A phenylalanine on a target helix, with two prolines just before it in the chain, is the landmark of this binding site. The target is an Xre family antitoxin component of a toxin-antitoxin system from an unclassified Acinetobacter, possibly a single domain of it. The binder is a 65-residue minibinder. All structures and binding outcomes here come from computation, not measurement.

Target: MSSIAIQPDPKTFLAQAVFKAADQLGLSKTQLTSLIGWELNTIQQMENSAKLDPSSPQGESALLLIRLYQGLSAQMSDDPEWISNFMNTFNTASGDIPVQQIQTREGLVKVLNIVEAIKNR

Starting design: MSKKHLSKKEKRALLVELLAAAAEAIELKLEYEKSGGNPEDEKRYKKALKKYQEIKEEYEEEVNQ

This is the structural model for those sequences.
């Protein structure tokens, strides 16, 4: 029987989603591997073959990164450079430059909390 | 009929929608698993997954032109 009703594998589409979010946030593939813990040669297999278990710690970090992009995109309005400026400018509330800070899970959570506090105001 | 050419802003909006749908579907799958297979959670997951697939098809059509 043909694969007419093939459903996407959550591990695959989570990996694809995090690559797109990282690209929009201005993370290099190397910077993404610092957060997700993938080997660099695994990243070179590109988005269509990568898998990421949503219930793993790495999958949780990927979901947080996607959530960060969602929160920032809500603030961007008509300013196409807003996200890049936020990510690359020292943020006094977080104590560091967000793009460097989000390369660890702890830093990612800190930056995400700041962005979501802006949304709630 | 003319071909659709989404602006960069419209493509970003579609990408935001795609990633939101992906995250929603994944979160509902995780809830379904935590519940030990609750049928209502499975129903919500499958609905969210179908929405994600529809948006993904639209997004891929726009970026593969």

That phenylalanine is target F13, and both binder helices reach it. The first helix runs from target D78, past target Y69 and A17, to target P54, while the second lies against target P8. Each variant is built on, and compared with, the best design so far, called the template. Residues belong to the binder unless marked as the target's.

## Variant 1

I26T+K29W alters the first helix, where I26 touches target F13, L14, P54 and L63, and K29 meets target P10. The variant behaves as an improved binder in the prediction and becomes the template. T26 keeps target L14, P54 and L63, though both it and A22 draw away from target F13. W29 spans target P10 and P54. Proline rings stack well against aromatic faces, a plausible source of the gain, but neither substitution is tested alone.

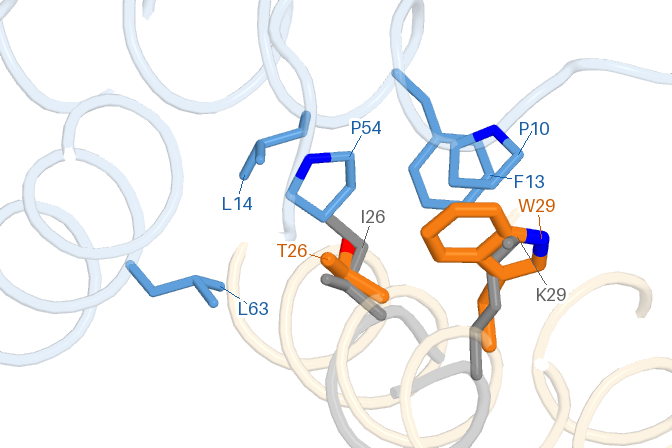
I26T+K29W near target P10, F13 and P54, with old side chains gray, new ones orange and target residues blue. Each close-up shows one of several predicted models, with close polar atoms joined by dashes; some don't hold up in repeat predictions, and the text doesn't count them.

## Variant 2

In V16M+A20S+T26V+A48L, the outgoing V16 rests on target Y69, A20 grazes target Q70, T26 meets target L14, P54 and L63, and A48 has no steady partner. Predicted affinity falls relative to the template. Yet M16 adds target Q70 and S73, S20 hydrogen-bonds to target Q70, and V26 adds target F13, while L48 stays clear. The contacts do not explain the loss: a busier interface need not be a better one.

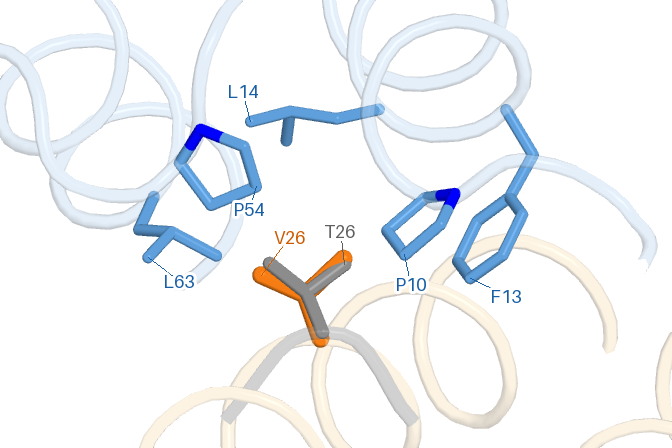
T26V among target F13, L14, P54 and L63.

## Variant 3

M1S+K46Q+K51R+Y52M replaces three residues with no steady target contact, along with Y52, which lies against target F13 from the second helix. I'd call it a predicted winner, and it becomes the template. M52 still touches target F13, Q46 just brushes target Q7, and S1 and R51 stay off the interface. So little changes that the contacts cannot account for the gain.

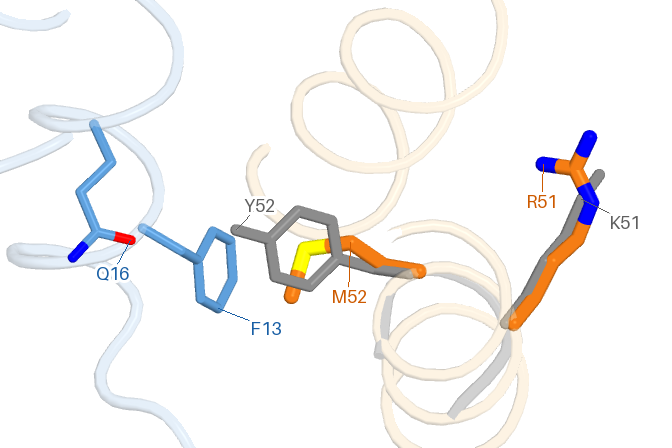
Y52M and K51R, with target F13 and Q16.

## Variant 4

Next is S1M+V16I+L19F+W29M. S1 is free, while V16 touches target Y69 and S73 and has a backbone hydrogen bond with target Q70. L19 nestles among target A17, K20, A21 and Y69, and W29 spans the target prolines. The predicted effect is strongly unfavorable, and no reliable binding geometry emerges. Crowding at position 19 and loss of the tryptophan are both reasonable suspects.

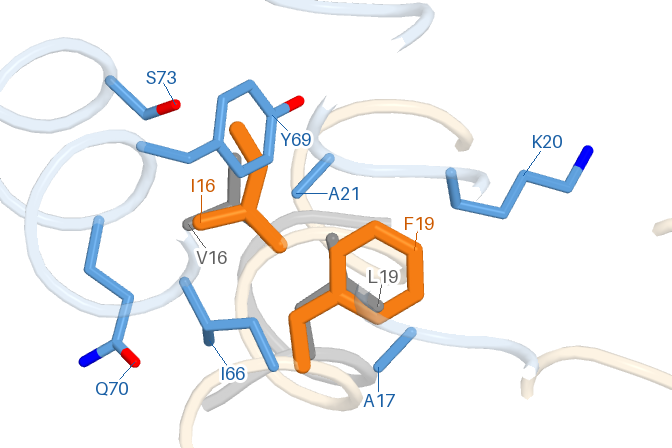
L19F and V16I, with target A17, K20, A21, Y69 and Q70.

## Variant 5

K9Y+L19S+W29V+L30Y changes contacts along the first helix: K9's salt bridge to target D78, L19's hollow beside target A17, W29's prolines, and L30's hold on target P54 and S55. This combination greatly weakens predicted affinity, and the binder cannot be placed with confidence. Serine and valine probably leave nonpolar surfaces uncovered, and tyrosine cannot form the salt bridge, but the blame cannot be divided.

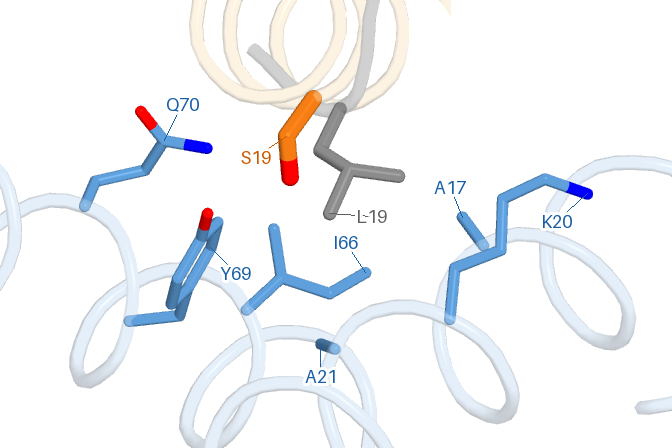
L19S among target A17, K20, A21 and Y69, with the variant laid onto the earlier design's pose.

## Variant 6

T26M+W29T revisits T26, beside target L14, P54 and L63, and W29, over target P10 and P54. The variant behaves as a severely compromised binder in the model. M26 adds target P10, but T29 has no steady partner, and K56 meets target F13 while A25 leaves it. Threonine appears too short to reach the prolines, and methionine may displace the helix.

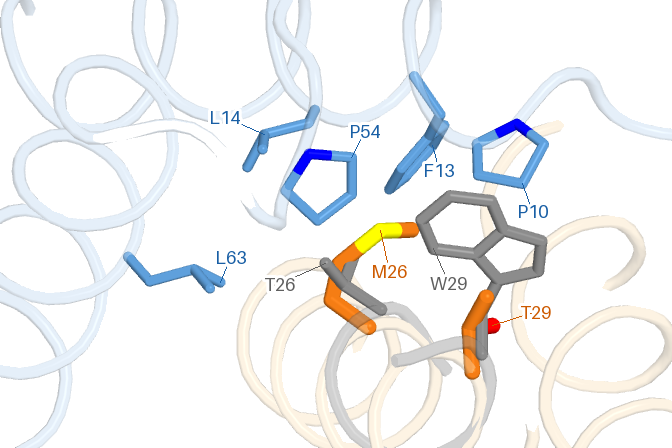
T26M+W29T near target P10, F13, L14 and P54.

## Variant 7

T26M+L49F takes the same threonine from target L14, P54 and L63, and replaces L49, which covers target Q7, P8 and F13. Predicted affinity falls sharply. M26 gains target P10 and F13 but loses target P54, and F49 meets target P8 and P10 only. A25 again leaves target F13. Since both M26 variants lose that contact, a long side chain here may prop the helix away.

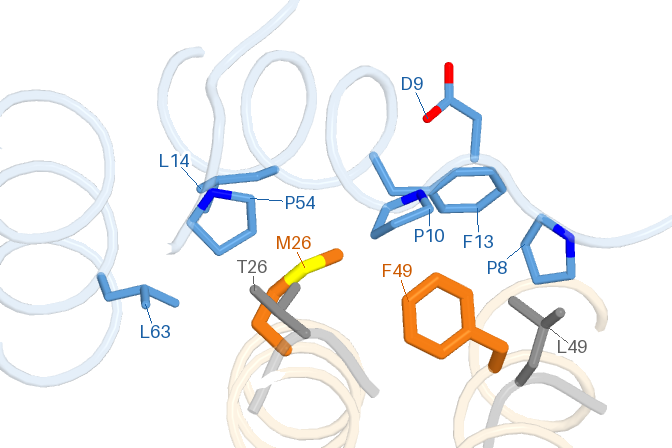
T26M+L49F around target P8, P10, F13 and L14.

## Variant 8

K43A+M52Y removes a lysine with no steady target contact and restores tyrosine where M52 touches target F13. I'd call this neutral for predicted binding, so the template stays. A43 is also free, and Y52 meets the same ring. Either side chain seems to serve, which cautions against crediting methionine for the gain in variant 3.

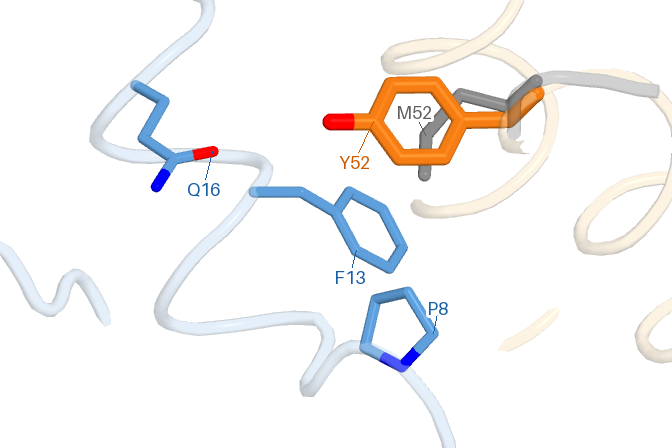
M52Y beside target P8, F13 and Q16.

## Variant 9

In A22V+T26S+Y45S+Y59A, T26 gives up its methyl group near target L14, P54 and L63. The other old contacts are faint: A22 with target F13 and A17, Y45 with target Q7, P8, P10 and F13, and Y59 with target K20.

The prediction is strongly unfavorable. V22 presses on target F13, L14 and A17, S26 loses target L14, and S45 and A59 touch nothing steadily. L19 leaves target K20, A25 leaves target F13, and E33 nears the like-charged target D53. Valine may act as a wedge, and the lost tyrosines may also have supported the fold.

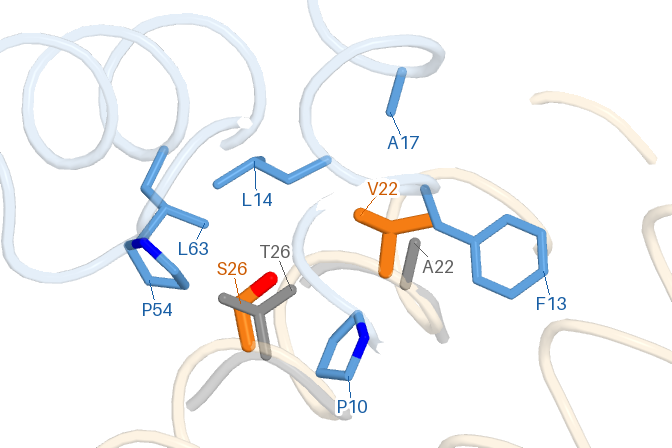
T26S and A22V, with target F13, L14, A17, P54 and L63.

## Variant 10

A20G+Q53M changes A20, which skims target Q70, and Q53, which rests on target P8. This leaves predicted affinity about as it is, and the template is kept. G20 and M53 make the same contacts as their predecessors. Glutamine and methionine have similar reach, which may be all that this edge of the site asks.

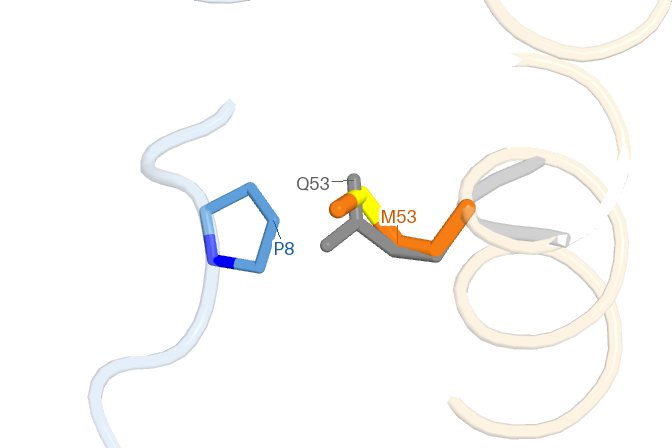
Q53M beside target P8.

## Variant 11

K3S+M52Y pairs a loop position away from the target with another replacement of M52 at target F13. The variant behaves as the template's equal in the prediction and is not carried forward. S3 stays free, Y52 keeps target F13, and L18 picks up target K20 without evident benefit.

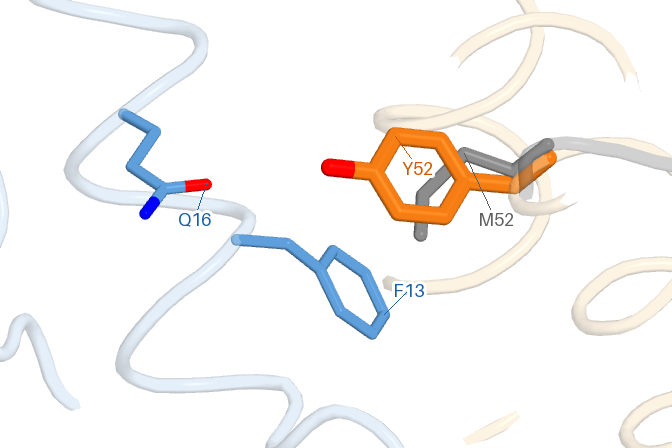
M52Y with target F13 and Q16.

## Variant 12

E33Q+M52Y removes a first-helix charge that has no steady partner and again swaps M52 at target F13. Predicted affinity stays level, and the template stands. Q33 is unengaged, Y52 meets target F13, and L18 reaches target K20. On three different backgrounds, then, tyrosine does about as well as methionine.

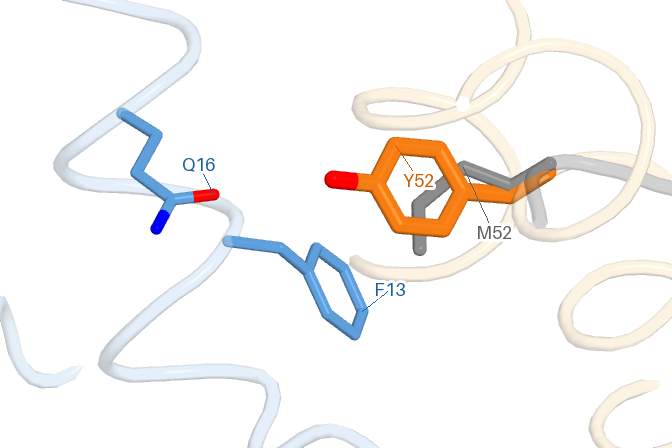
Target F13 and Q16 alongside M52Y.

## Variant 13

K9M+L30S+Q46R+L49V involves both helices. K9 pairs with target D78, L30 covers target P54 and S55, Q46 grazes target Q7, and L49 touches target Q7, P8 and F13. I'd call it a heavy predicted loser. The salt bridge disappears, S30 hardly reaches target P54, R46 is free, and V49 retains only target F13. W29 also slips off target P54, although Y45 gains target F13. Several anchors probably loosen together.

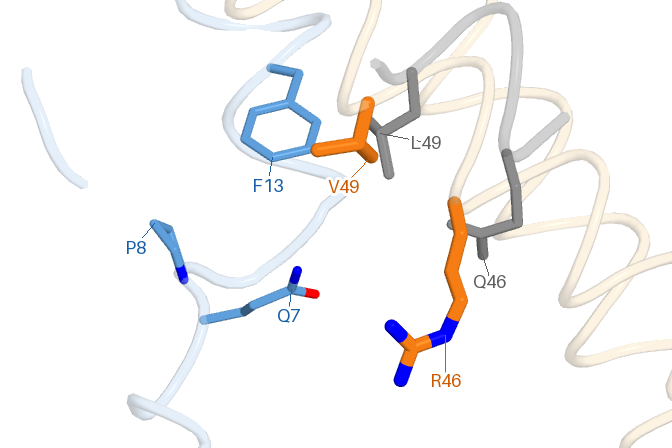
L49V and Q46R near target Q7, P8 and F13.

## Variant 14

A22E+A25L enlarges two alanines: A22 lies lightly against target F13 and A17, and A25 sits on target F13. The computed effect is strongly unfavorable. E22 touches target A17 and forms a salt bridge with target K20, while L25 keeps target F13. Y45 reaches target I6 and K56 hydrogen-bonds to target Q16, but T26 loses target L14. The new polar contacts likely cannot repay the cost of bulk and charge where the helices approach closely.

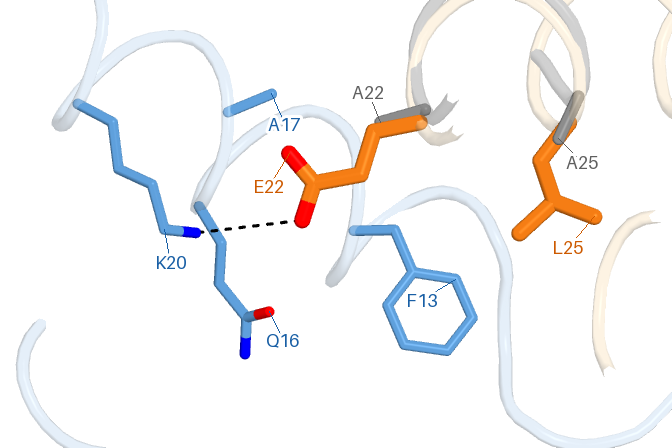
A22E+A25L facing target F13, Q16, A17 and K20.

## Variant 15

A25M+L30V+L49W+M52I replaces A25, L49 and M52, all on target F13, and L30, on target P54 and S55. Predicted affinity weakens greatly. Target F13 still meets all three positions, M25 adds target P10, and Y45 gains target P8. However, V30 loses target S55, W49 loses target Q7, and L19 loses target K20. Extra bulk around the ring may unseat the binder.

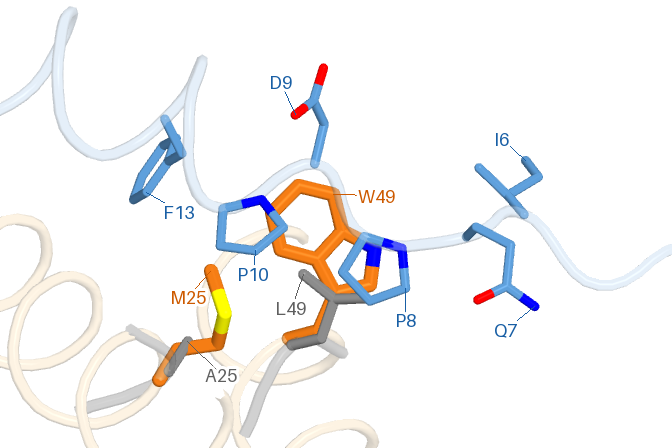
L49W and A25M around target Q7, P8, P10 and F13.

## Variant 16

In A23I+W29L+L30Y+Q46H, the old A23 grazes target L63 and I66, and Q46 grazes target Q7. W29 and L30 share target P54, with target P10 and S55 on either side. The variant behaves as a badly compromised binder in the model, with no trustworthy pose. Isoleucine may lack room, or the reshaped cover over target P54 may fail; we cannot tell which.

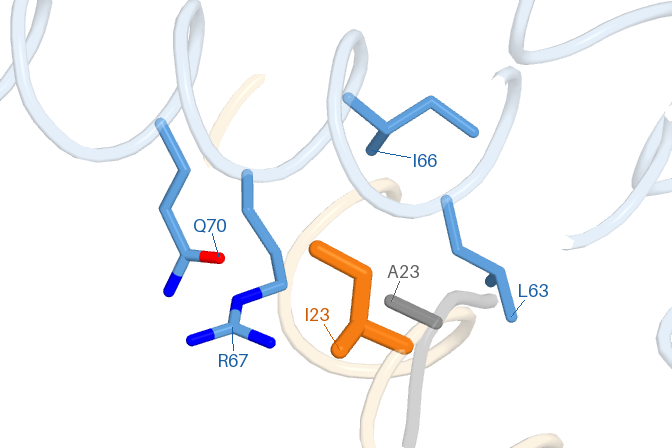
A23I near target L63, I66, R67 and Q70.

## Variant 17

L15A+A20R+A25R+W29M removes L15 from target K20 and Q24, A20 from near target Q70, A25 from target F13, and W29 from the prolines. Predicted affinity falls steeply, and the binder docks differently. A15 now meets target P10, R20 is free, and M29 touches target E60 and L64. R25 forms a salt bridge with target E60 and hydrogen-bonds to the backbone of target P54 and S55. The original arrangement may have no space for arginine, and these bonds belong to a poorer one.

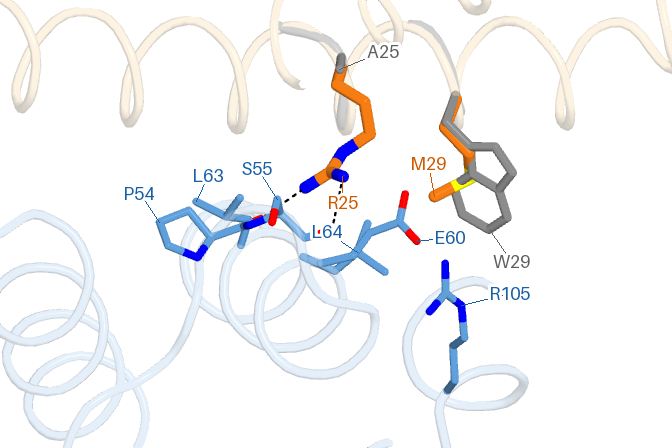
A25R and W29M near target P54, S55, E60 and L64, with the old binder laid onto the new pose.

## Variant 18

L19F+A25V enlarges L19, among target A17, K20, A21 and Y69, and A25, against target F13. I'd call it a predicted loser by a wide margin, with no dependable placement. W29 is intact this time, so losing it is not required for such a collapse. Both sites are probably too snug for larger residues, though either could be responsible.

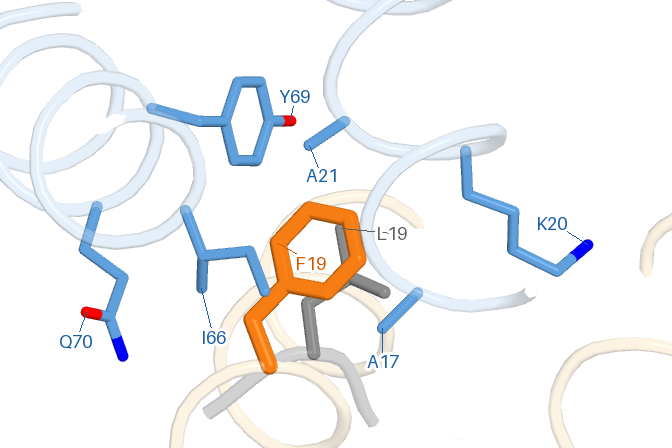
L19F among target A17, K20, A21 and Y69.

## Variant 19

L15F+W29F+M52L+Y59M changes L15 at target K20 and Q24, W29 at target P10 and P54, M52 at target F13, and Y59, which skims target K20. The predicted effect is unfavorable. F15 adds target Y69, L52 keeps target F13, and M59 is free. L18 gains target K20 while L19 loses target A17. F29 reaches target P10 alone, suggesting that a single ring is too small to span both prolines.

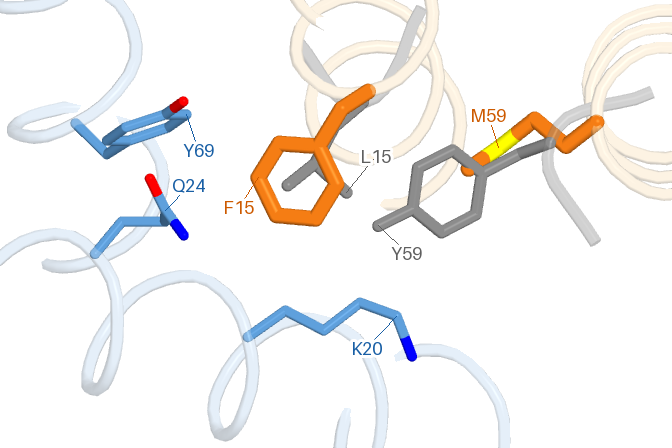
L15F and Y59M, with target K20, Q24 and Y69.

## What the target asks of a binder

The best design is variant 3, which carries I26T+K29W and M1S+K46Q+K51R+Y52M. It has a confidently modelled interface and is predicted to bind better than the start.

Final design: SSKKHLSKKEKRALLVELLAAAAEATELWLEYEKSGGNPEDEKRYQKALKRMQEIKEEYEEEVNQ

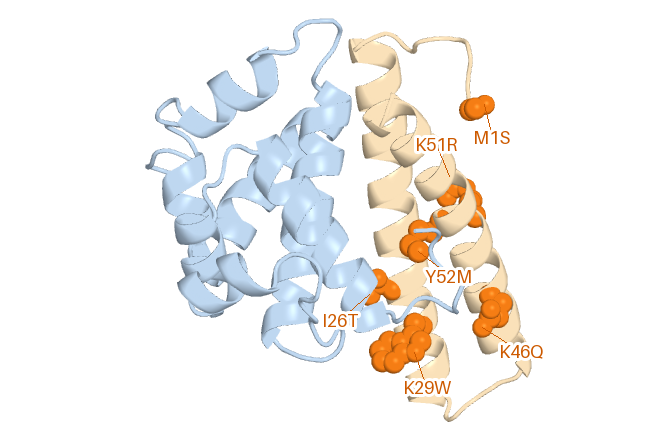
The whole final complex, with the target pale blue, the binder pale orange, and side chains that differ from the start as orange spheres.

The predictions favor a close-fitting, mostly nonpolar face, though substitutions come in groups and each positional preference is an inference. Around target F13, they favor a small A25, leucine at 49, and methionine or tyrosine at 52. Toward target P10 and P54, they favor the broad ring of W29, flanked by a compact T26 and by L30. L19 fills the hollow by target A17 and Y69, supported by L15 and V16. At the far end, R12 rests on target M76 and K9 supplies a positive charge for target D78.

Positions 3, 33, 43 and 53 tolerate the substitutions tried. The predictions argue against enlarging positions 19, 22, 23 and 25, placing methionine at 26, shrinking W29, or trimming L30 and L49. New hydrogen bonds and salt bridges do not rescue predicted affinity when the nonpolar fit is disturbed.